# Varying a minibinder against VirB1

The binder covers a surface of the peptidoglycan hydrolase VirB1 formed mainly by a helix near the N-terminus, the loop that follows it, and a second helical stretch from further along the chain. VirB1, from Pseudomonadota, is involved in T-DNA transfer.

The target sequence, which may be one domain of the protein: MILTVAAFKMLALTCGPSVHVETLASVARAESSFNSLAIGDNTAGRSYAPASVEQAIQTANALIARGHSLDLGLMQINTKNLRGLRMSVADAFDACKSMAGGARVLVEGYRPAGSEDNQATLLRALSHYNTGNQQRGFTNGYVRRVQYAAQQVVPAIRLGGSPVVVTGPEGGEGAVIVQPPAPPPAPPSWDMYASARYRRDNGDVVAVQPQAQPQQSPQALTPAGSAGPAPVMLQAAPAGSPASGM

The starting design, a helical minibinder of 70 residues: SEYSPDNPPTMEEVVAHFKEIMRLLGSSDEDEVLRRQMKYLEKFGKTPEEREKFAAMTAEEKVEEIKRNE

Predicted complex (target, then binder):
């Protein structure tokens, strides 16, 4: 089931309150395109979009029985992280529980360091969500995919008249993730190929010195597995980190 | 409480909770009500614990907090 923006906002405020709505939306957009029934199969290298919760559970259970590693539901929680999050397979397809699990993983990866600004800390938390590592999500392109998704979804979140003004980092572990991910920097204006690709992939966003990463244009309601940058189906961090139930 | 990790709210229940907040605020505009809640949390929900405390409030408690701090 693909969630509307209004429904997503209500769920985020109720079920994942520890993380800013726009950050949750950026991750969910990048991970599942707001589809609460999405399945990523990391073992087979493909995706599924079941038509019902019952079919989603049945498909996931069948693939798990074959030893496949799956990313499940709205926030693409990896099957290896379900136990640490105290979630069942069925829970992963529940939009509220998926939101809560995803928010928990993001908060656990949000680790301010020194005088680092909030955006840098957030981007490292996104890398951790995807890979369990605060650096590898940059090199594998995941962070750029979430930043691109932010460009797609943040205006829709804000069209309800609610500007994102997030102030002051909270120190230490468990701090609120206070800012949505910034869009990727635009390429230099003299690089006509990169600029054209950036505009295609990000719309006509006026840019600030970006490293553009192409992401597929959403084919509205297109299941995962569309061409272009793959949805990230990477494993969580080492044991004890619910990072990247993806 | 009506909701727990083992008995999460349905989408209908989440929407009904928001409709009650709208009623108590005297607004028929979902986006306005969502904006007012997000604005409150911008100032007073700086930690996960503070945001979780607000989320666990009843509709009446949330409306009271929003009005007190606008």
């Amino acid at each position: 089931m693909i969630l509307t923006v209004a429904a997503f906002k209500m769920l985020a405020l109720t079920c994942g309150p520890s993380v800013h709505v726009e950050t949750l939306a950026s991750v969910a957009r990048a991970e599942s395109s707001f589809n609460s029934l999405a399945i990523g199969d990391n073992t087979a290298g493909r995706s599924y979009a079941p038509a019902s919760v019952e079919q989603a559970i049945q498909t996931a259970n069948a693939l798990i029985a074959r030893g496949h590693s799956l990313d499940l539901g709205l926030m693409q929680i990896n099957t290896k992280n379900l136990r640490g999050l105290r979630m069942s397979v069925a829970d992963a397809f529940d939009a509220c529980k998926s939101m809560a699990g995803g928010a928990r993983v993001l908060v656990e990866g949000y680790r301010p360091a020194g005088s680092e600004d909030n955006q840098a800390t957030l981007l490292r938390a996104l890398s951790h969500y995807n890979t369990g590592n605060q650096q590898r999500g940059f090199t594998n392109g995941y962070v750029r995919r979430v930043q691109y998704a932010a460009q797609q979804v943040v205006p829709a979140i804000r069209l309800g008249g609610s500007p994102v003004v997030v102030t002051g980092p909270e120190g230490g572990e468990g701090a609120v993730i206070v800012q949505p991910p910034a869009p990727p920097p635009a390429p230099p204006s003299w690089d006509m190929y990169a600029s054209a690709r950036y505009r295609r992939d990000n719309g006509d966003v006026v840019a600030v010195q970006p490293q553009a990463q192409p992401q597929q244009s959403p084919q509205a309601l297109t299941p995962a597995g569309s061409a272009g940058p793959a949805p990230v189906m990477l494993q969580a961090a080492p044991a004890g980190s619910p990072a990247s139930g993806m | 409480s009506e909701y727990s990790p083992d008995n999460p709210p349905t989408m209908e229940e989440v929407v009904a909770h928001f409709k009650e907040i709208m009623r108590l605020l005297g607004s028929s505009d979902e986006d306005e009500v969502l904006r007012r809640q997000m604005k409150y949390l911008e100032k007073f929900g700086k930690t996960p614990e503070e945001r979780e405390k607000f989320a666990a409030m009843t509709a009446e408690e949330k409306v009271e907090e929003i009005k007190r701090n606008e």

All structures and binding outcomes here are computed rather than measured. Each step makes one edit to the working design, the best variant so far, and is compared with it.

1. What does E2M do in the binder's N-terminal loop? It is computed to be favorable and enters the working design. The glutamate has no lasting contact with the target, whereas the methionine rests against target T14. The binder shifts, bringing its Y3 to target P17, its P8 to A100 and its V14 to C96, while its M11 leaves A7. A flexible nonpolar side chain probably helps the loop settle onto the target.

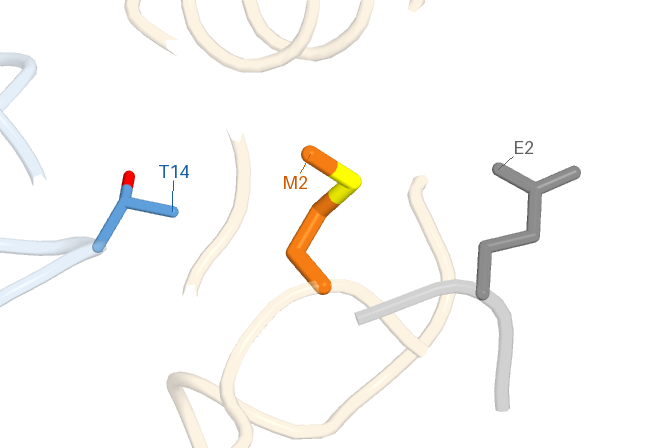
E2M beside target T14, with the old binder laid onto the new pose, the old side chain in gray, the new one in orange and the target residue in blue. In every panel, a dashed line is a polar contact in that particular model; some don't hold up in repeat predictions, and the text doesn't count them.

2. How does M11H, in the binder's first helix, fare? Predicted affinity is higher, and the edit is kept. The methionine touches target L3; the histidine instead lies against target L11 and A95 and makes a backbone hydrogen bond with D94. Its compact, partly polar ring may suit a spot where nonpolar and polar groups meet.

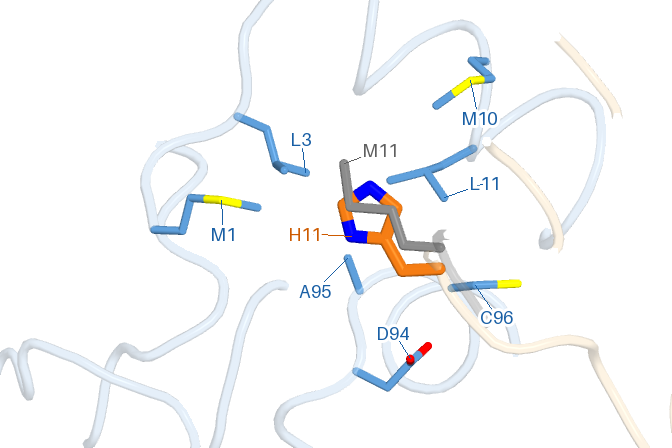
M11H among target M1, L3, M10, L11, D94, A95 and C96.

3. What if R51Y puts an aromatic ring in the third helix? The variant comes out behind in the prediction, so R51 stays. The arginine reaches target P17 and P231, while the tyrosine keeps only P17. The binder also moves, and its P48 parts from target S18. Rings often stack well on proline, but here the longer, more flexible arginine seems to fit better.

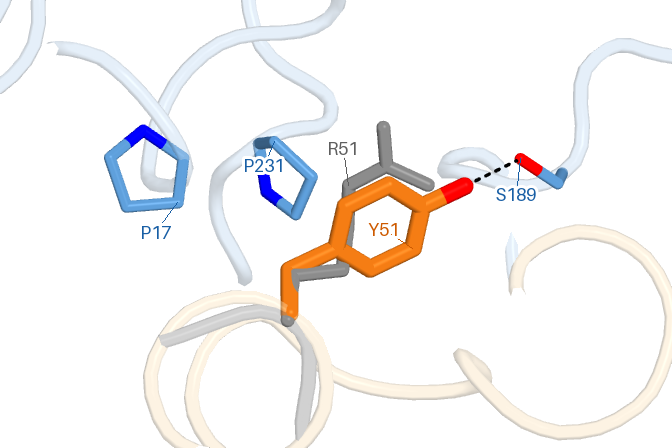
R51Y with target P17, S189 and P231, the old binder superimposed on the new pose.

4. Does reversing the neighboring charge with E52R matter? Predicted affinity is about the same, and the working design keeps E52. Both residues lean on target P17, and the arginine adds a hydrogen bond to target S18. That bond may gain little because it replaces bonds to water.

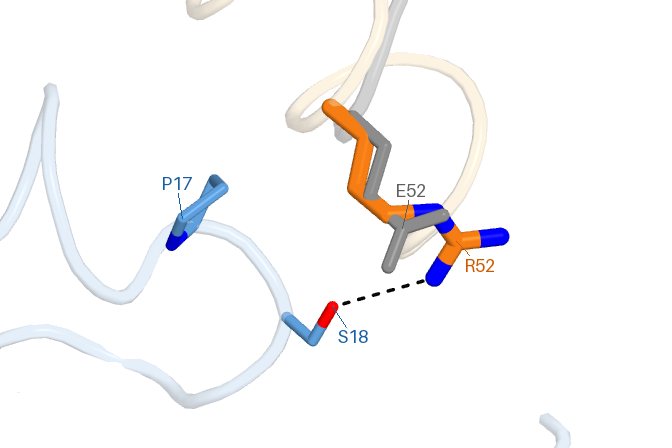
E52R next to target P17 and S18.

5. What follows when F18L trades a ring for a branched side chain in the first helix? The edit is predicted to diminish binding greatly and is dropped. Leucine still meets target M10, as phenylalanine does, but the binder repositions. Its H11 loses the hydrogen bond to target D94 and the contact with A95, and its V14 leaves C96. A new salt bridge from binder D31 to target K9 does not compensate, nor do contacts from binder L34 and E52 to target L13 and S18, respectively. The larger ring may hold the first helix in a position that serves its neighbors.

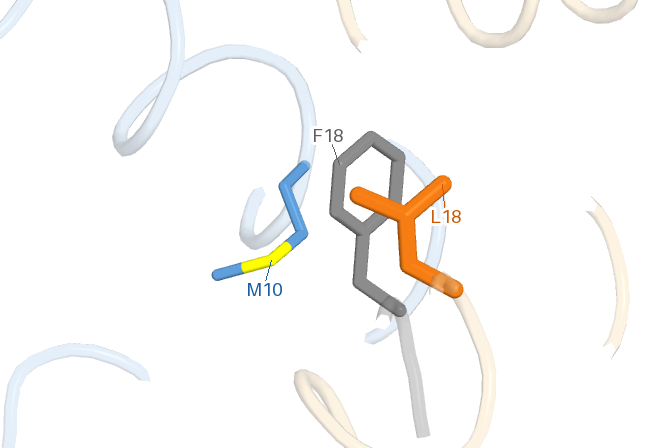
F18L against target M10.

6. How does the N-terminal loop respond to P8W? The variant underperforms badly in silico, and P8 remains. Tryptophan keeps the proline's contacts with target K97 and A100 and adds C15. However, the binder shifts: its M2 comes off target T14, and its Y3 moves from target C15 and P17 to T14. The bulky ring appears to displace its own neighbors, and losing proline's rigidity may also unsettle the loop.

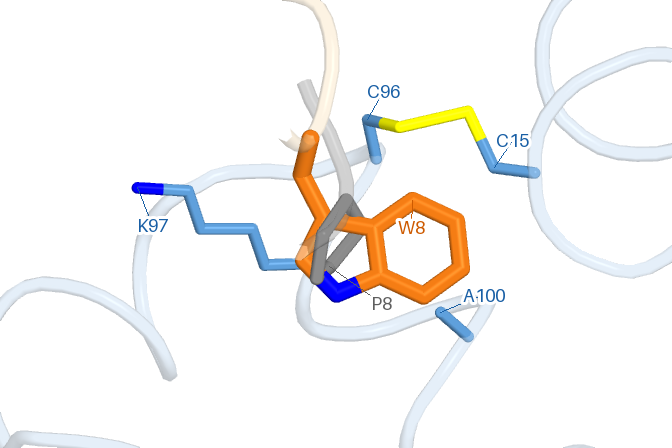
P8W with target C15, C96, K97 and A100.

7. What comes of removing a charge from the second helix with D31Q? The prediction is essentially level, so D31 is retained. The aspartate only grazes target A6 and G160, and the glutamine just brushes G160. With such light contact, either polar side chain seems acceptable.

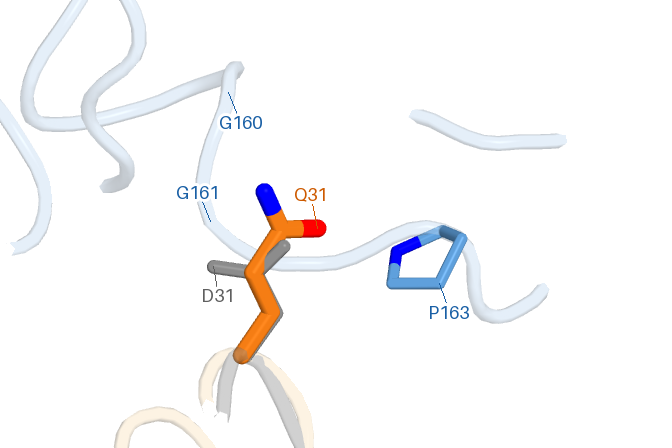
D31Q near target G160, G161 and P163, with the old binder overlaid on the new pose.

8. And G45V, in the loop before the third helix? It is computed to be roughly neutral and is not carried forward. Neither glycine nor valine stays in touch with the target, which probably explains why the added side chain matters so little.

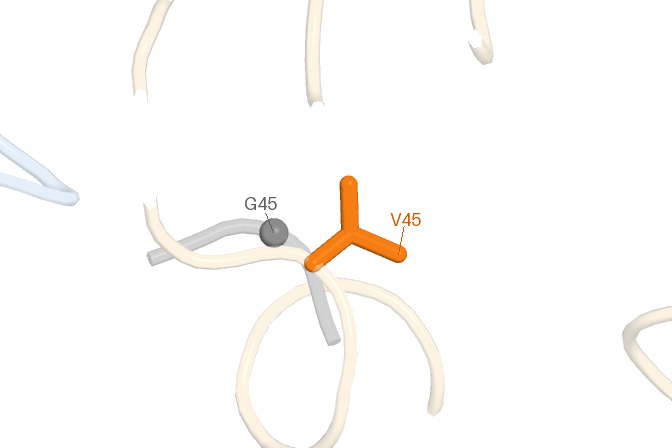
G45V with the old binder laid onto the new pose and no target residue close enough to draw.

9. What happens when A55R places a long, charged side chain in the third helix? Predicted affinity is much lower, and the alanine stays. Either residue contacts target T14 and P17, but with arginine present, binder M2 loses T14 and binder Y3 loses C15 and P17. The third helix and the N-terminal loop share this patch, so a small residue here likely leaves room for the loop.

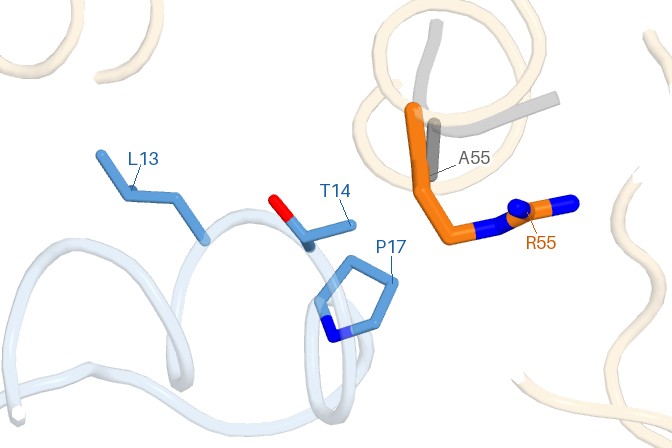
A55R beside target L13, T14 and P17.

10. How does arginine do in the first helix, as F18R? It is computed to be strongly unfavorable and is discarded. The phenylalanine rests on target M10, but the variant cannot be placed reliably on the target, leaving no new contacts to read. A charged group is plausibly a poor partner for the nonpolar methionine.

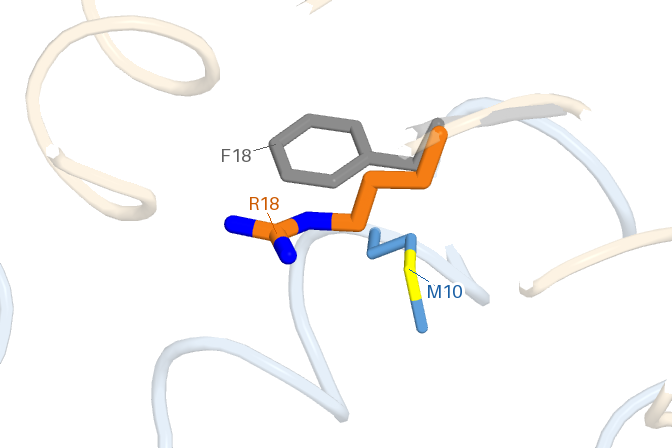
F18R and target M10, with the variant laid onto the earlier design's pose.

11. What about F18Y, which adds a hydroxyl to the same ring? This edit is predicted to boost binding and joins the working design. Tyrosine preserves the contact with target M10, and binder E30 now touches M10 as well. Aromatic rings pair well with methionine, but the hydroxyl makes no identified hydrogen bond, so the contacts explain the gain only in part.

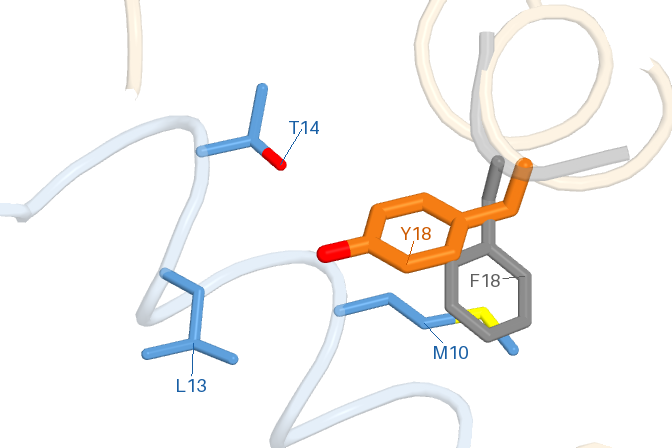
F18Y with target M10, L13 and T14.

12. Where does D31Y, in the second helix, leave the design? It comes out far behind in the prediction, and D31 is kept. In the current working design, the aspartate hydrogen bonds to the backbone of target G161; with tyrosine, no dependable arrangement of the complex emerges. Since glutamine is tolerated in step 7, the ring's bulk is a likelier cause than the loss of charge.

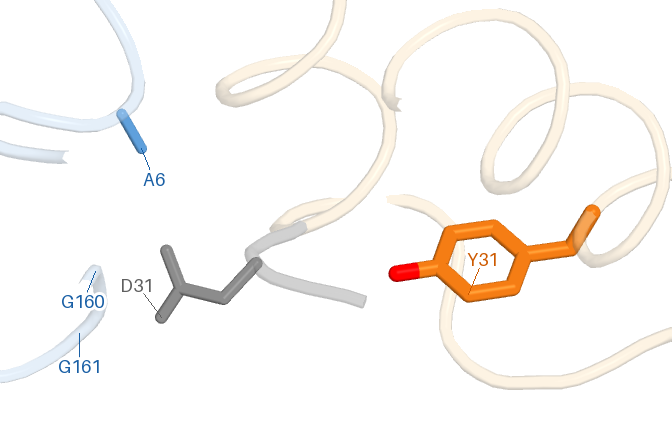
D31Y near target A6, G160 and G161, the variant superimposed on the earlier design's pose.

13. What is the effect of Q37F, further along that helix? The two designs perform about equally in silico, so Q37 stays. Glutamine sits against target L13, whereas phenylalanine only skims it. A more hydrophobic side chain apparently offers little unless it can lie snugly on its partner.

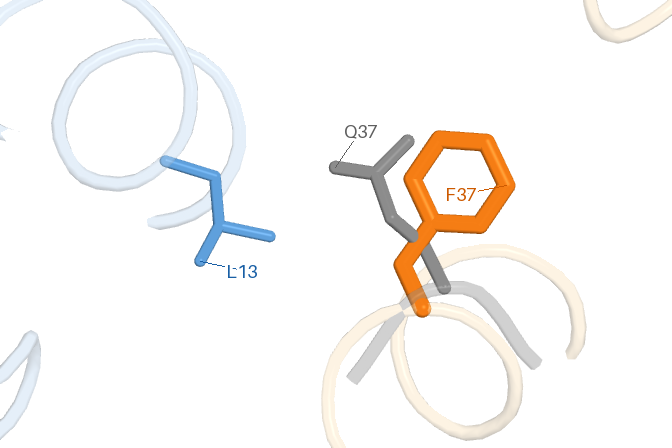
Q37F beside target L13.

14. How does Y18E, an acid in place of the first helix's ring, compare? Predicted affinity is lower, and the tyrosine remains. Glutamate still touches target M10, which gains a contact from binder V15 and loses the one from binder E30. A slim, charged side chain probably covers the methionine less well than a flat ring does.

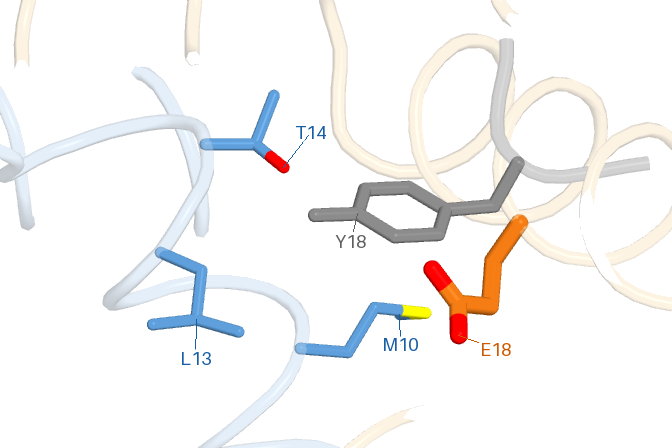
Y18E with target M10, L13 and T14.

15. What does V14E do, one helical turn away? It is predicted to diminish binding sharply and is set aside. The valine nestles among target M10, L11, T14 and C96, while the glutamate variant has no trustworthy placement. Burying a charge in this largely nonpolar hollow would be expected to carry a heavy cost.

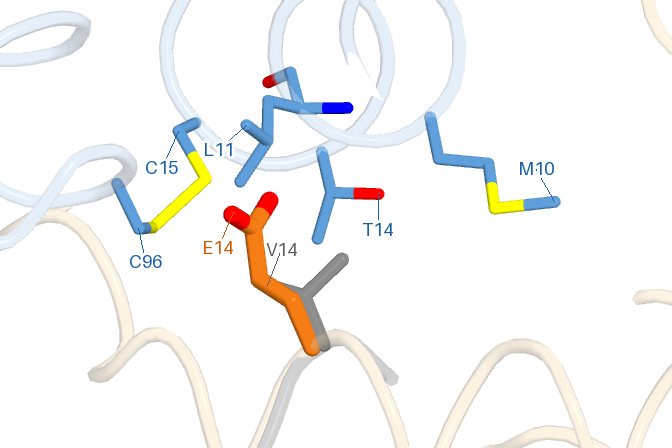
V14E among target M10, L11, T14, C15 and C96, with the variant overlaid on the earlier design's pose.

The best design of the series is the one from step 11, carrying E2M, M11H and F18Y. It comes out far ahead of the start in the prediction, and its interface is modelled with confidence.

Its sequence: SMYSPDNPPTHEEVVAHYKEIMRLLGSSDEDEVLRRQMKYLEKFGKTPEEREKFAAMTAEEKVEEIKRNE

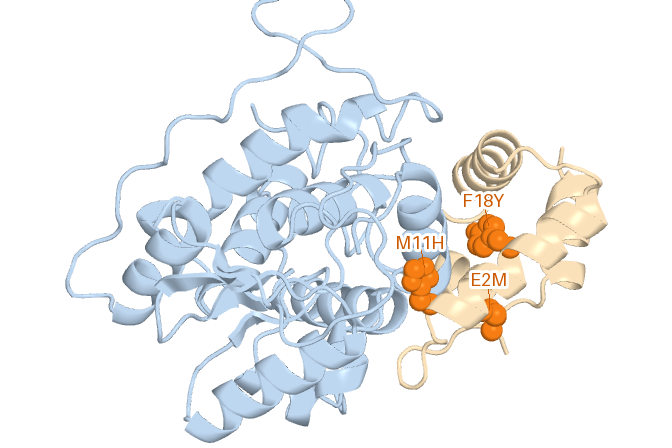
The whole final complex, with the target in pale blue, the binder in pale orange and the side chains that differ from the start as orange spheres.

Against this target, the predictions favor a binder anchored by its first helix. That means a small nonpolar residue at position 14 among target M10, L11, T14 and C96, and histidine at 11 beside target L11, D94 and A95. Position 18 does best with an aromatic ring over target M10, tyrosine ahead of phenylalanine. Around this core, the predictions prefer methionine at binder position 2 on target T14, proline at 8 against K97 and A100, and alanine at 55 and arginine at 51 near P17.

They disfavor a charge at binder position 14 or 18, leucine at 18, tyrosine at 51, and bulky side chains at 8, 31 or 55. The edits tried at 37, 45 and 52 make little computed difference. An edit is best judged across the whole interface, since a residue can keep its own contacts while its neighbors lose theirs.